# Side-chain replacements in a minibinder against a RelE/ParE family toxin

The target was a RelE/ParE family toxin from a type II toxin-antitoxin system of Alphaproteobacteria.

Target sequence: MKRYEVRLHPRVADDFRAIERSMKPHAGAATTKLILRELRQATFALADTPHRGTVRNELFSGLRVIGAGLRGSIAFSVDDAQGEVFVHIVSYGGFDWEARVRDRRRH

Starting minibinder, 64 residues: MLEELKEDLKLVKKDLNGRIKKFKKNYKKNGGKITDEGRQILSDIRDIKTVIKKLKIKIKEESQ

The site comprised a mostly helical stretch of the target from Met23 to Glu38, together with loop residues Leu70 and Arg71 and strand residue Tyr92. The binder faced it with two helices. All structures and binding outcomes described here were computed rather than measured. Each trial altered the working design, meaning the best design up to that point.

Trial 1. Glutamine in place of both Asp15 and Arg19, with lysine in place of Arg46, was predicted to disfavor complex formation. In helix 1, Asp15 had hydrogen-bonded to target Thr31 and the backbone of Ala30 and Thr31. Gln15 bonded instead to the target His26 backbone, a bond that position 19 gave up. New packing of Lys46, in helix 2, against target Leu70 apparently did not compensate.

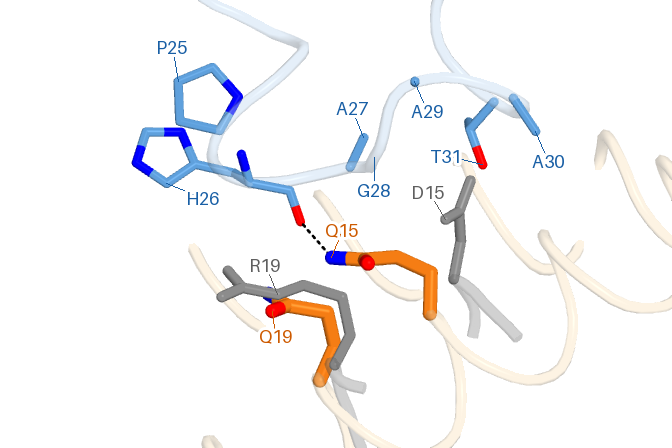
Glutamine in place of Asp15 and Arg19 near target Pro25 to Thr31, with old side chains gray, new ones orange and target residues blue. Throughout, dashed lines are the polar contacts of just the one model drawn; a bond that most other predictions lack is treated as absent in the text.

Trial 2. The form with arginine in place of Glu4 and tyrosine in place of Leu55 performed worse in prediction than the working design. Position 4 still only grazed target Arg37, and position 55 still rested on target Leu34. Elsewhere, binder Asp8 lost its salt bridge to target Lys33 and binder Val12 left target Ala30, suggesting a shift of helix 1.

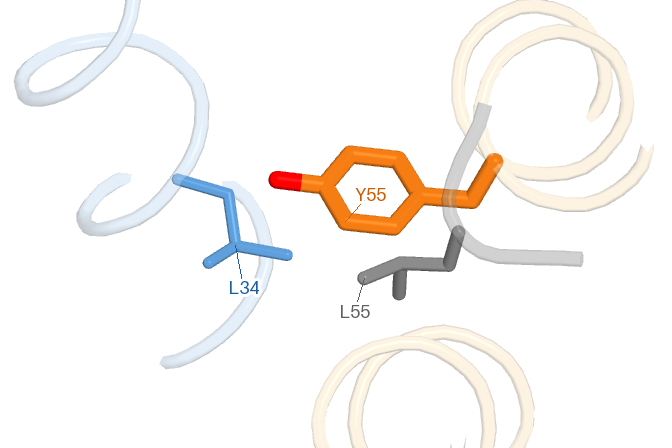
Tyrosine in place of Leu55, with target Leu34.

Trial 3. Engineered into the working design, asparagine in place of Val51 and tyrosine in place of Lys54 greatly loosened predicted binding. No reliable complex emerged. In helix 2, Val51 had packed against target Thr31 and Ile35, and Lys54 had paired with target Glu38, so the replacements probably sacrificed both nonpolar packing and charge attraction.

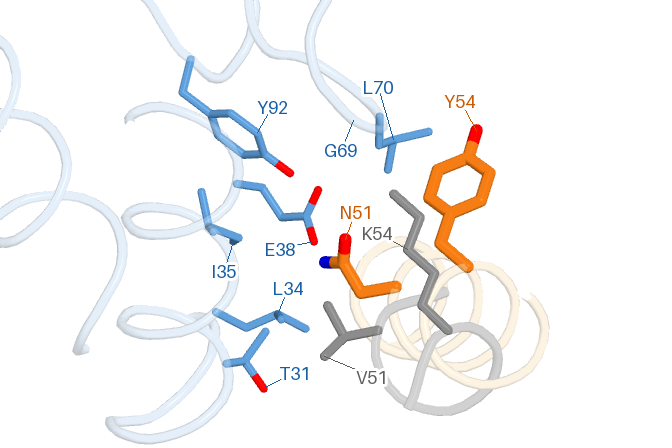
Asparagine in place of Val51 and tyrosine in place of Lys54, with target Thr31, Ile35 and Glu38.

Trial 4. Alanine in place of Glu4 and aspartate in place of Lys54 sent predicted binding far down. The binder could not be placed with confidence. Aspartate put a negative charge where lysine had met target Glu38, making repulsion plausible, although its effect was not isolated.

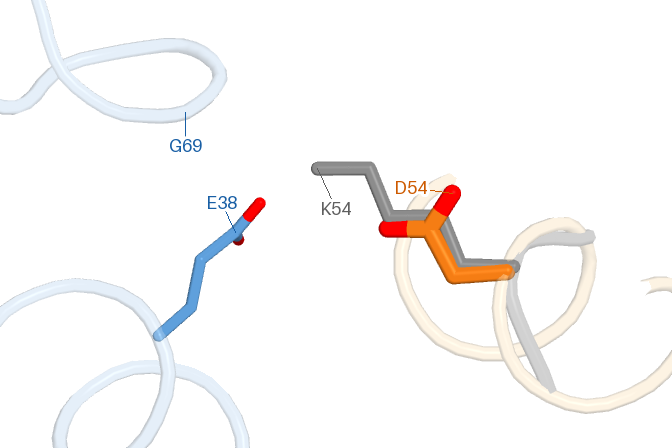
Aspartate in place of Lys54, overlaid on the earlier pose, with target Glu38 and Gly69.

Trial 5. The variant with aspartate in place of Glu4 and valine in place of Leu11 performed far worse in prediction. Its position on the target was uncertain. The original residues had only brushed target Arg37 and Ala30, respectively, so the contacts did not explain the loss.

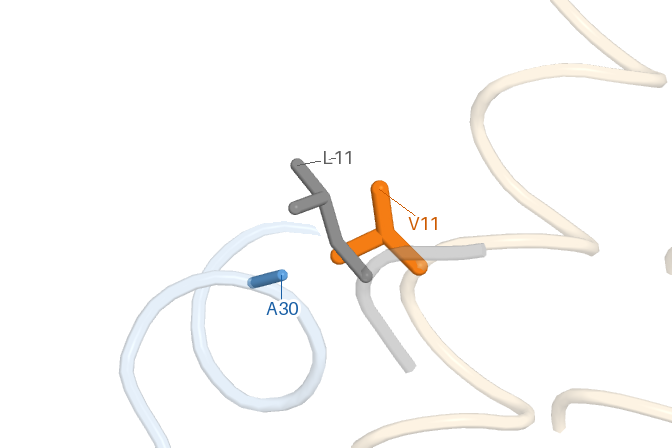
Valine in place of Leu11, with target Ala30.

Trial 6. Aspartate in place of Arg19, glutamine in place of Arg46 and alanine in place of Val51 were predicted to disfavor complex formation. Position 19 lost its hydrogen bond to the target His26 backbone, the small Ala51 gave up packing against target Thr31 and Ile35, and Gln46 scarcely reached target Leu70. These losses seemingly outweighed gains such as a hydrogen bond between binder Asp47 and target Tyr92.

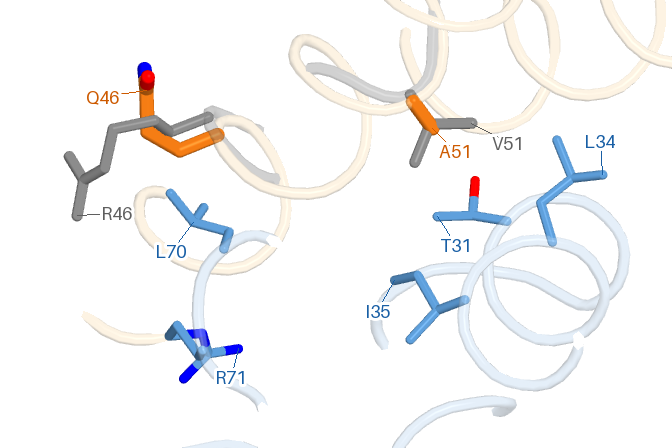
Alanine in place of Val51 and glutamine in place of Arg46, with target Thr31, Ile35 and Leu70.

Trial 7. The form with leucine in place of Val12 and glutamate in place of Asp15 was computed to perform worse than the working design. Both reached further, Leu12 to target Thr31 and Leu34, and Glu15 to the target Ala29 backbone. However, binder Asp8 lost target Leu34 and Arg37, and binder Ile48 lost target Ala27. The longer side chains may have gained contacts at their neighbors' expense.

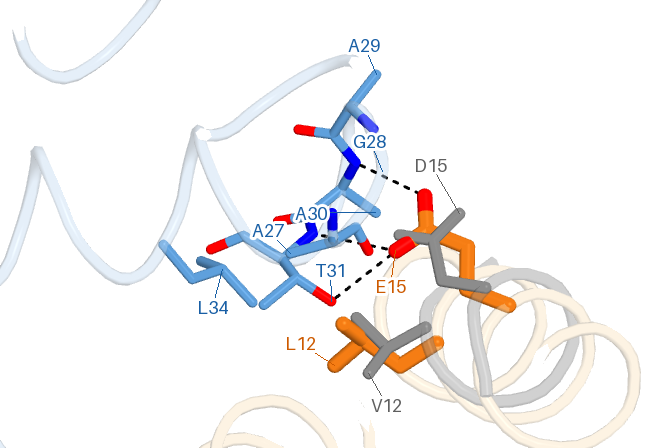
Leucine in place of Val12 and glutamate in place of Asp15, with target Ala27 to Thr31 and Leu34.

Trial 8. Engineered into the working design, tryptophan in place of Asp8 and aspartate in place of Gly18 tightened predicted binding. Position 8 traded salt bridges with target Lys33 and Arg37 for packing across Ala30, Lys33 and Leu34, whose aliphatic groups plausibly suited a broad ring. Asp18 made no lasting contact, though an indirect contribution remained possible. Both replacements were carried forward.

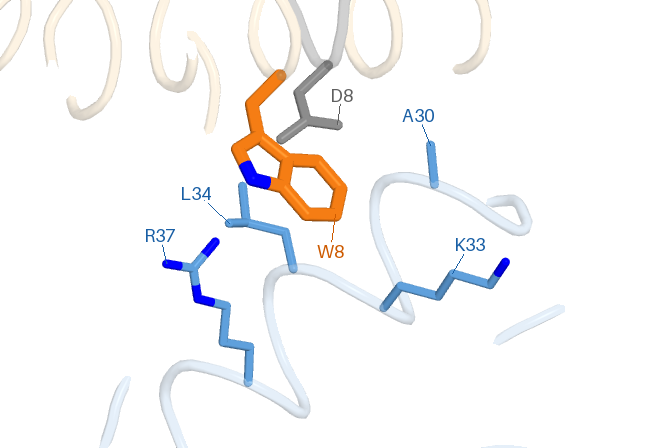
Tryptophan in place of Asp8, with target Ala30, Lys33, Leu34 and Arg37.

Trial 9. Methionine in place of Asp15, glutamine in place of Asp47 and tyrosine in place of Leu55 brought predicted binding sharply down. No dependable pose remained. Methionine could not reproduce the hydrogen bonds to target Ala30 and Thr31, nor neutral glutamine the salt bridge to target Arg71, and either loss could have mattered.

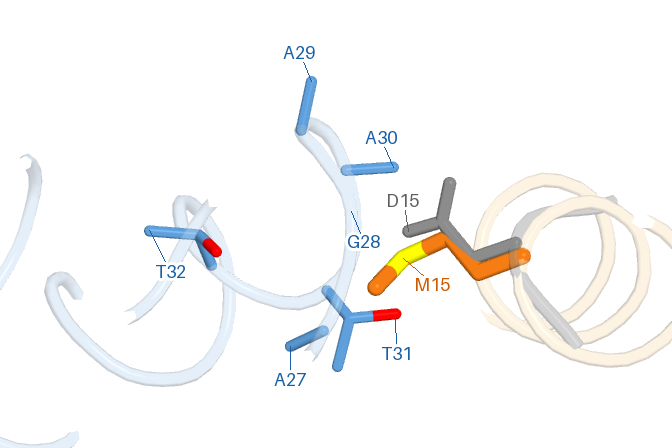
Methionine in place of Asp15, overlaid on the earlier pose, with target Ala27 to Thr32.

Trial 10. The variant with glutamine in place of Arg19 and aspartate in place of Gln40 performed far worse in prediction. Its docking was unresolved. In the working design, Gln40 had leaned on target His26, while Arg19 only skimmed target Pro25 to Gly28. Changing both may have weakened the hold on that end of the site.

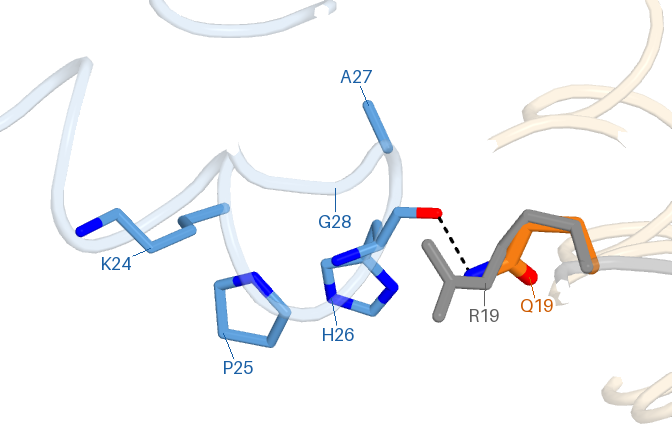
Glutamine in place of Arg19, with target Lys24 to Gly28.

Trial 11. Tryptophan in place of Asp44 and valine in place of Ile48 were predicted to favor complex formation. Asp44 had engaged only target His26, whereas Trp44 spread from helix 2 across target Met23, His26, Ala27 and Tyr92. Covering this largely nonpolar and aromatic patch probably repaid the lost hydrogen bond to His26. Position 48 moved from target Ala27 to Thr31, and binder Arg19 gained a bond to the Ala27 backbone. Both replacements were kept.

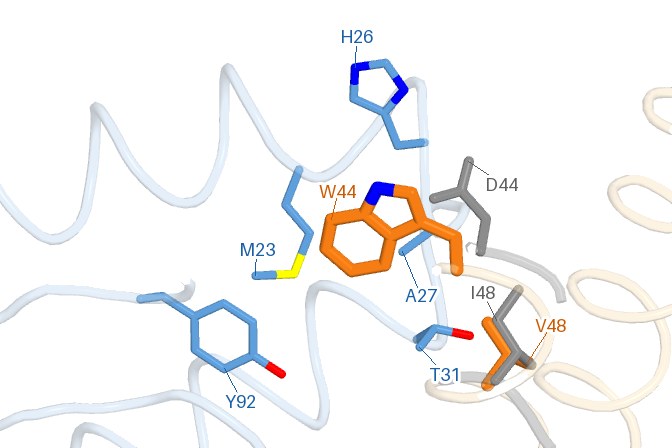
Tryptophan in place of Asp44 and valine in place of Ile48, with target Met23, His26, Ala27, Thr31 and Tyr92.

Trial 12. The form with glycine in place of Lys54 and tryptophan in place of Leu55 was computed to perform far worse than the working design. The salt bridge to target Glu38 vanished, Trp55 found no partner beyond target Leu34, and binder Trp44 lost target Tyr92. Flexible glycine may also have destabilized helix 2.

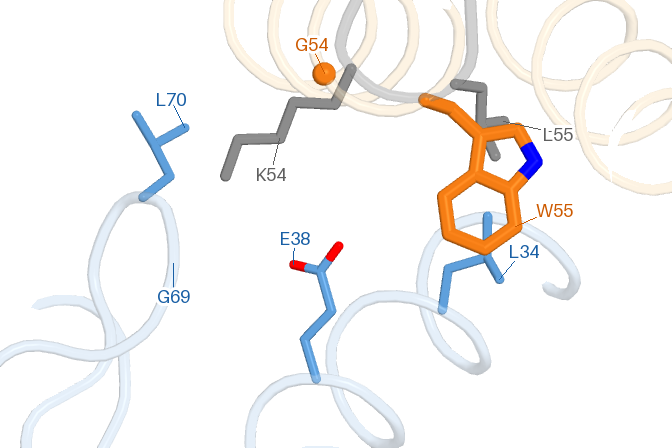
Glycine in place of Lys54 and tryptophan in place of Leu55, with target Leu34 and Glu38.

Trial 13. Engineered into the working design, valine in place of Glu4, tryptophan in place of Val12 and arginine in place of Asp47 greatly loosened predicted binding. No trustworthy arrangement was found. Glu4 and Asp47 had formed salt bridges with target Arg37 and Arg71, respectively. Beyond removing these, the replacements may have brought repulsion near Arg71 and crowding at target Ala30, where Val12 had sat.

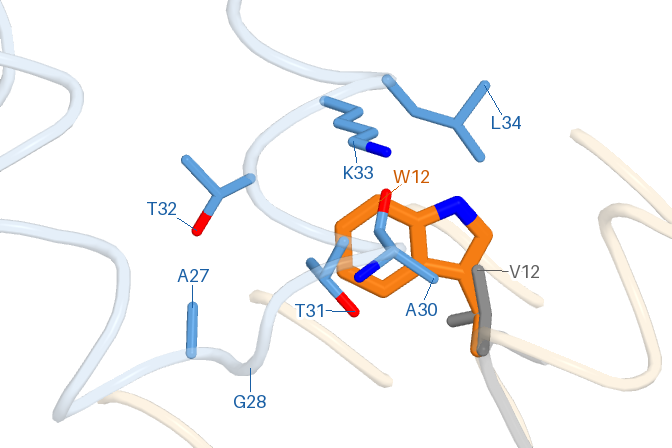
Tryptophan in place of Val12, overlaid on the earlier pose, with target Ala30 to Leu34.

Trial 14. Tyrosine in place of Arg19 and phenylalanine in place of Lys22 sent predicted binding far down. Arg19 had hydrogen-bonded to the backbone of target His26 and Ala27, whereas Tyr19 engaged only His26, and Phe22 found no stable partner. Binder Lys54 also lost its distant salt bridge to target Glu38, suggesting that the binder had shifted.

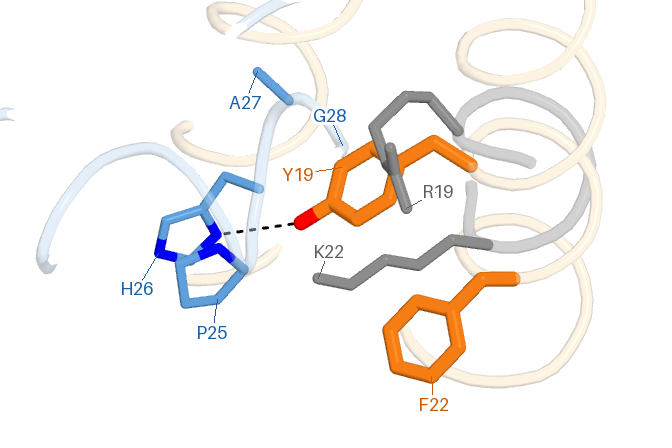
Tyrosine in place of Arg19 and phenylalanine in place of Lys22, with target Pro25 to Gly28.

Trial 15. The variant with glutamine in place of Asp15, tryptophan in place of Lys22 and leucine in place of Trp44 performed far worse in prediction. It had no well-defined binding mode. Lys22 had been peripheral, so the likelier causes were disruption of Asp15's hydrogen bonds and loss of the ring spanning target Met23, His26, Ala27 and Tyr92.

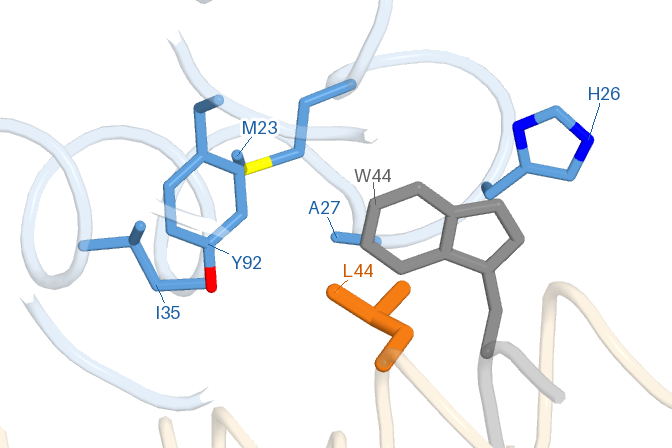
Leucine in place of Trp44, with target Met23, His26, Ala27, Ile35 and Tyr92.

Trial 16. Aspartate in place of Leu11, glutamate in place of Lys21 and isoleucine in place of Val48 were predicted to favor complex formation. Ile48 returned to target Ala27 and binder Trp44 gained target Ile35, while binder Arg19 and Val51 lost those respective partners. Asp11 only grazed target Ala30 and Glu21 made no persistent contact. Repacking or the binder's reduced positive charge could have helped, but the trial did not separate them. All three were kept.

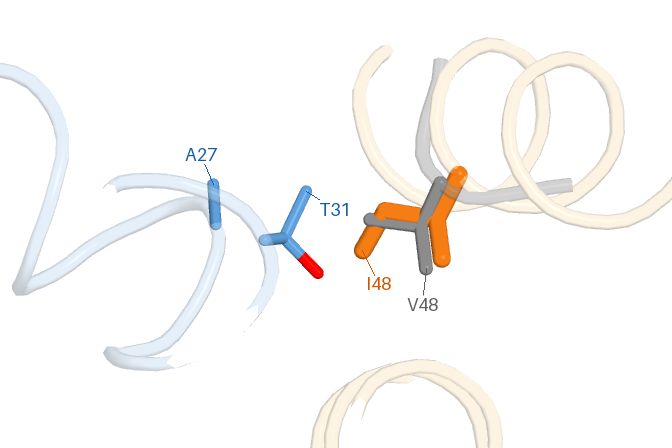
Isoleucine in place of Val48, with target Ala27 and Thr31.

The best design combined trials 8, 11 and 16, differing from the start by Trp8, Asp11, Asp18, Glu21 and Trp44. Its interface was confidently modelled, and its predicted binding was far better than that of the starting design.

Final sequence: MLEELKEWLKDVKKDLNDRIEKFKKNYKKNGGKITDEGRQILSWIRDIKTVIKKLKIKIKEESQ

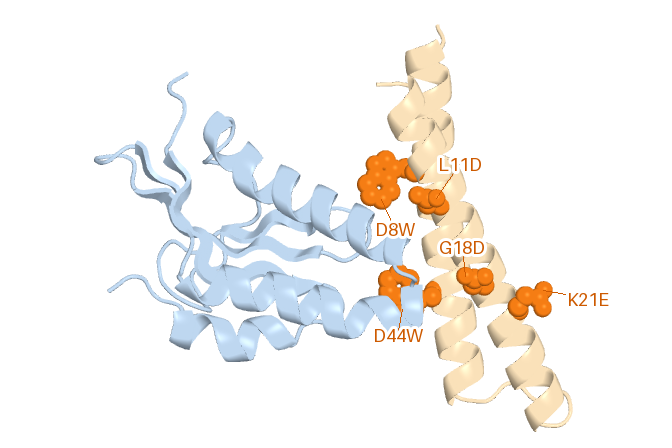
The final complex, with the target pale blue, the binder pale orange and side chains differing from the start as orange spheres.

The predictions favored a large aromatic side chain on each binder helix, although neither was tested alone: Trp8 over target Ala30, Lys33 and Leu34, and Trp44 over target Met23, His26, Ala27 and Ile35. They also favored the short carboxylate of Asp15 against the backbone of target Ala30 and Thr31, and aliphatic Val12, Ile48 and Leu55 against target Ala30, Ala27 and Leu34, respectively. Complementary charges completed the interface, with binder Glu4 meeting target Arg37, binder Asp47 meeting target Arg71, and a binder lysine (Lys54 earlier, Lys58 finally) meeting target Glu38. The combinations to avoid, by prediction, were those that lengthened Asp15, enlarged Val12 or Leu55, shrank Trp44, made Val51 small or polar, or replaced Glu4, Arg19, Asp47 or Lys54.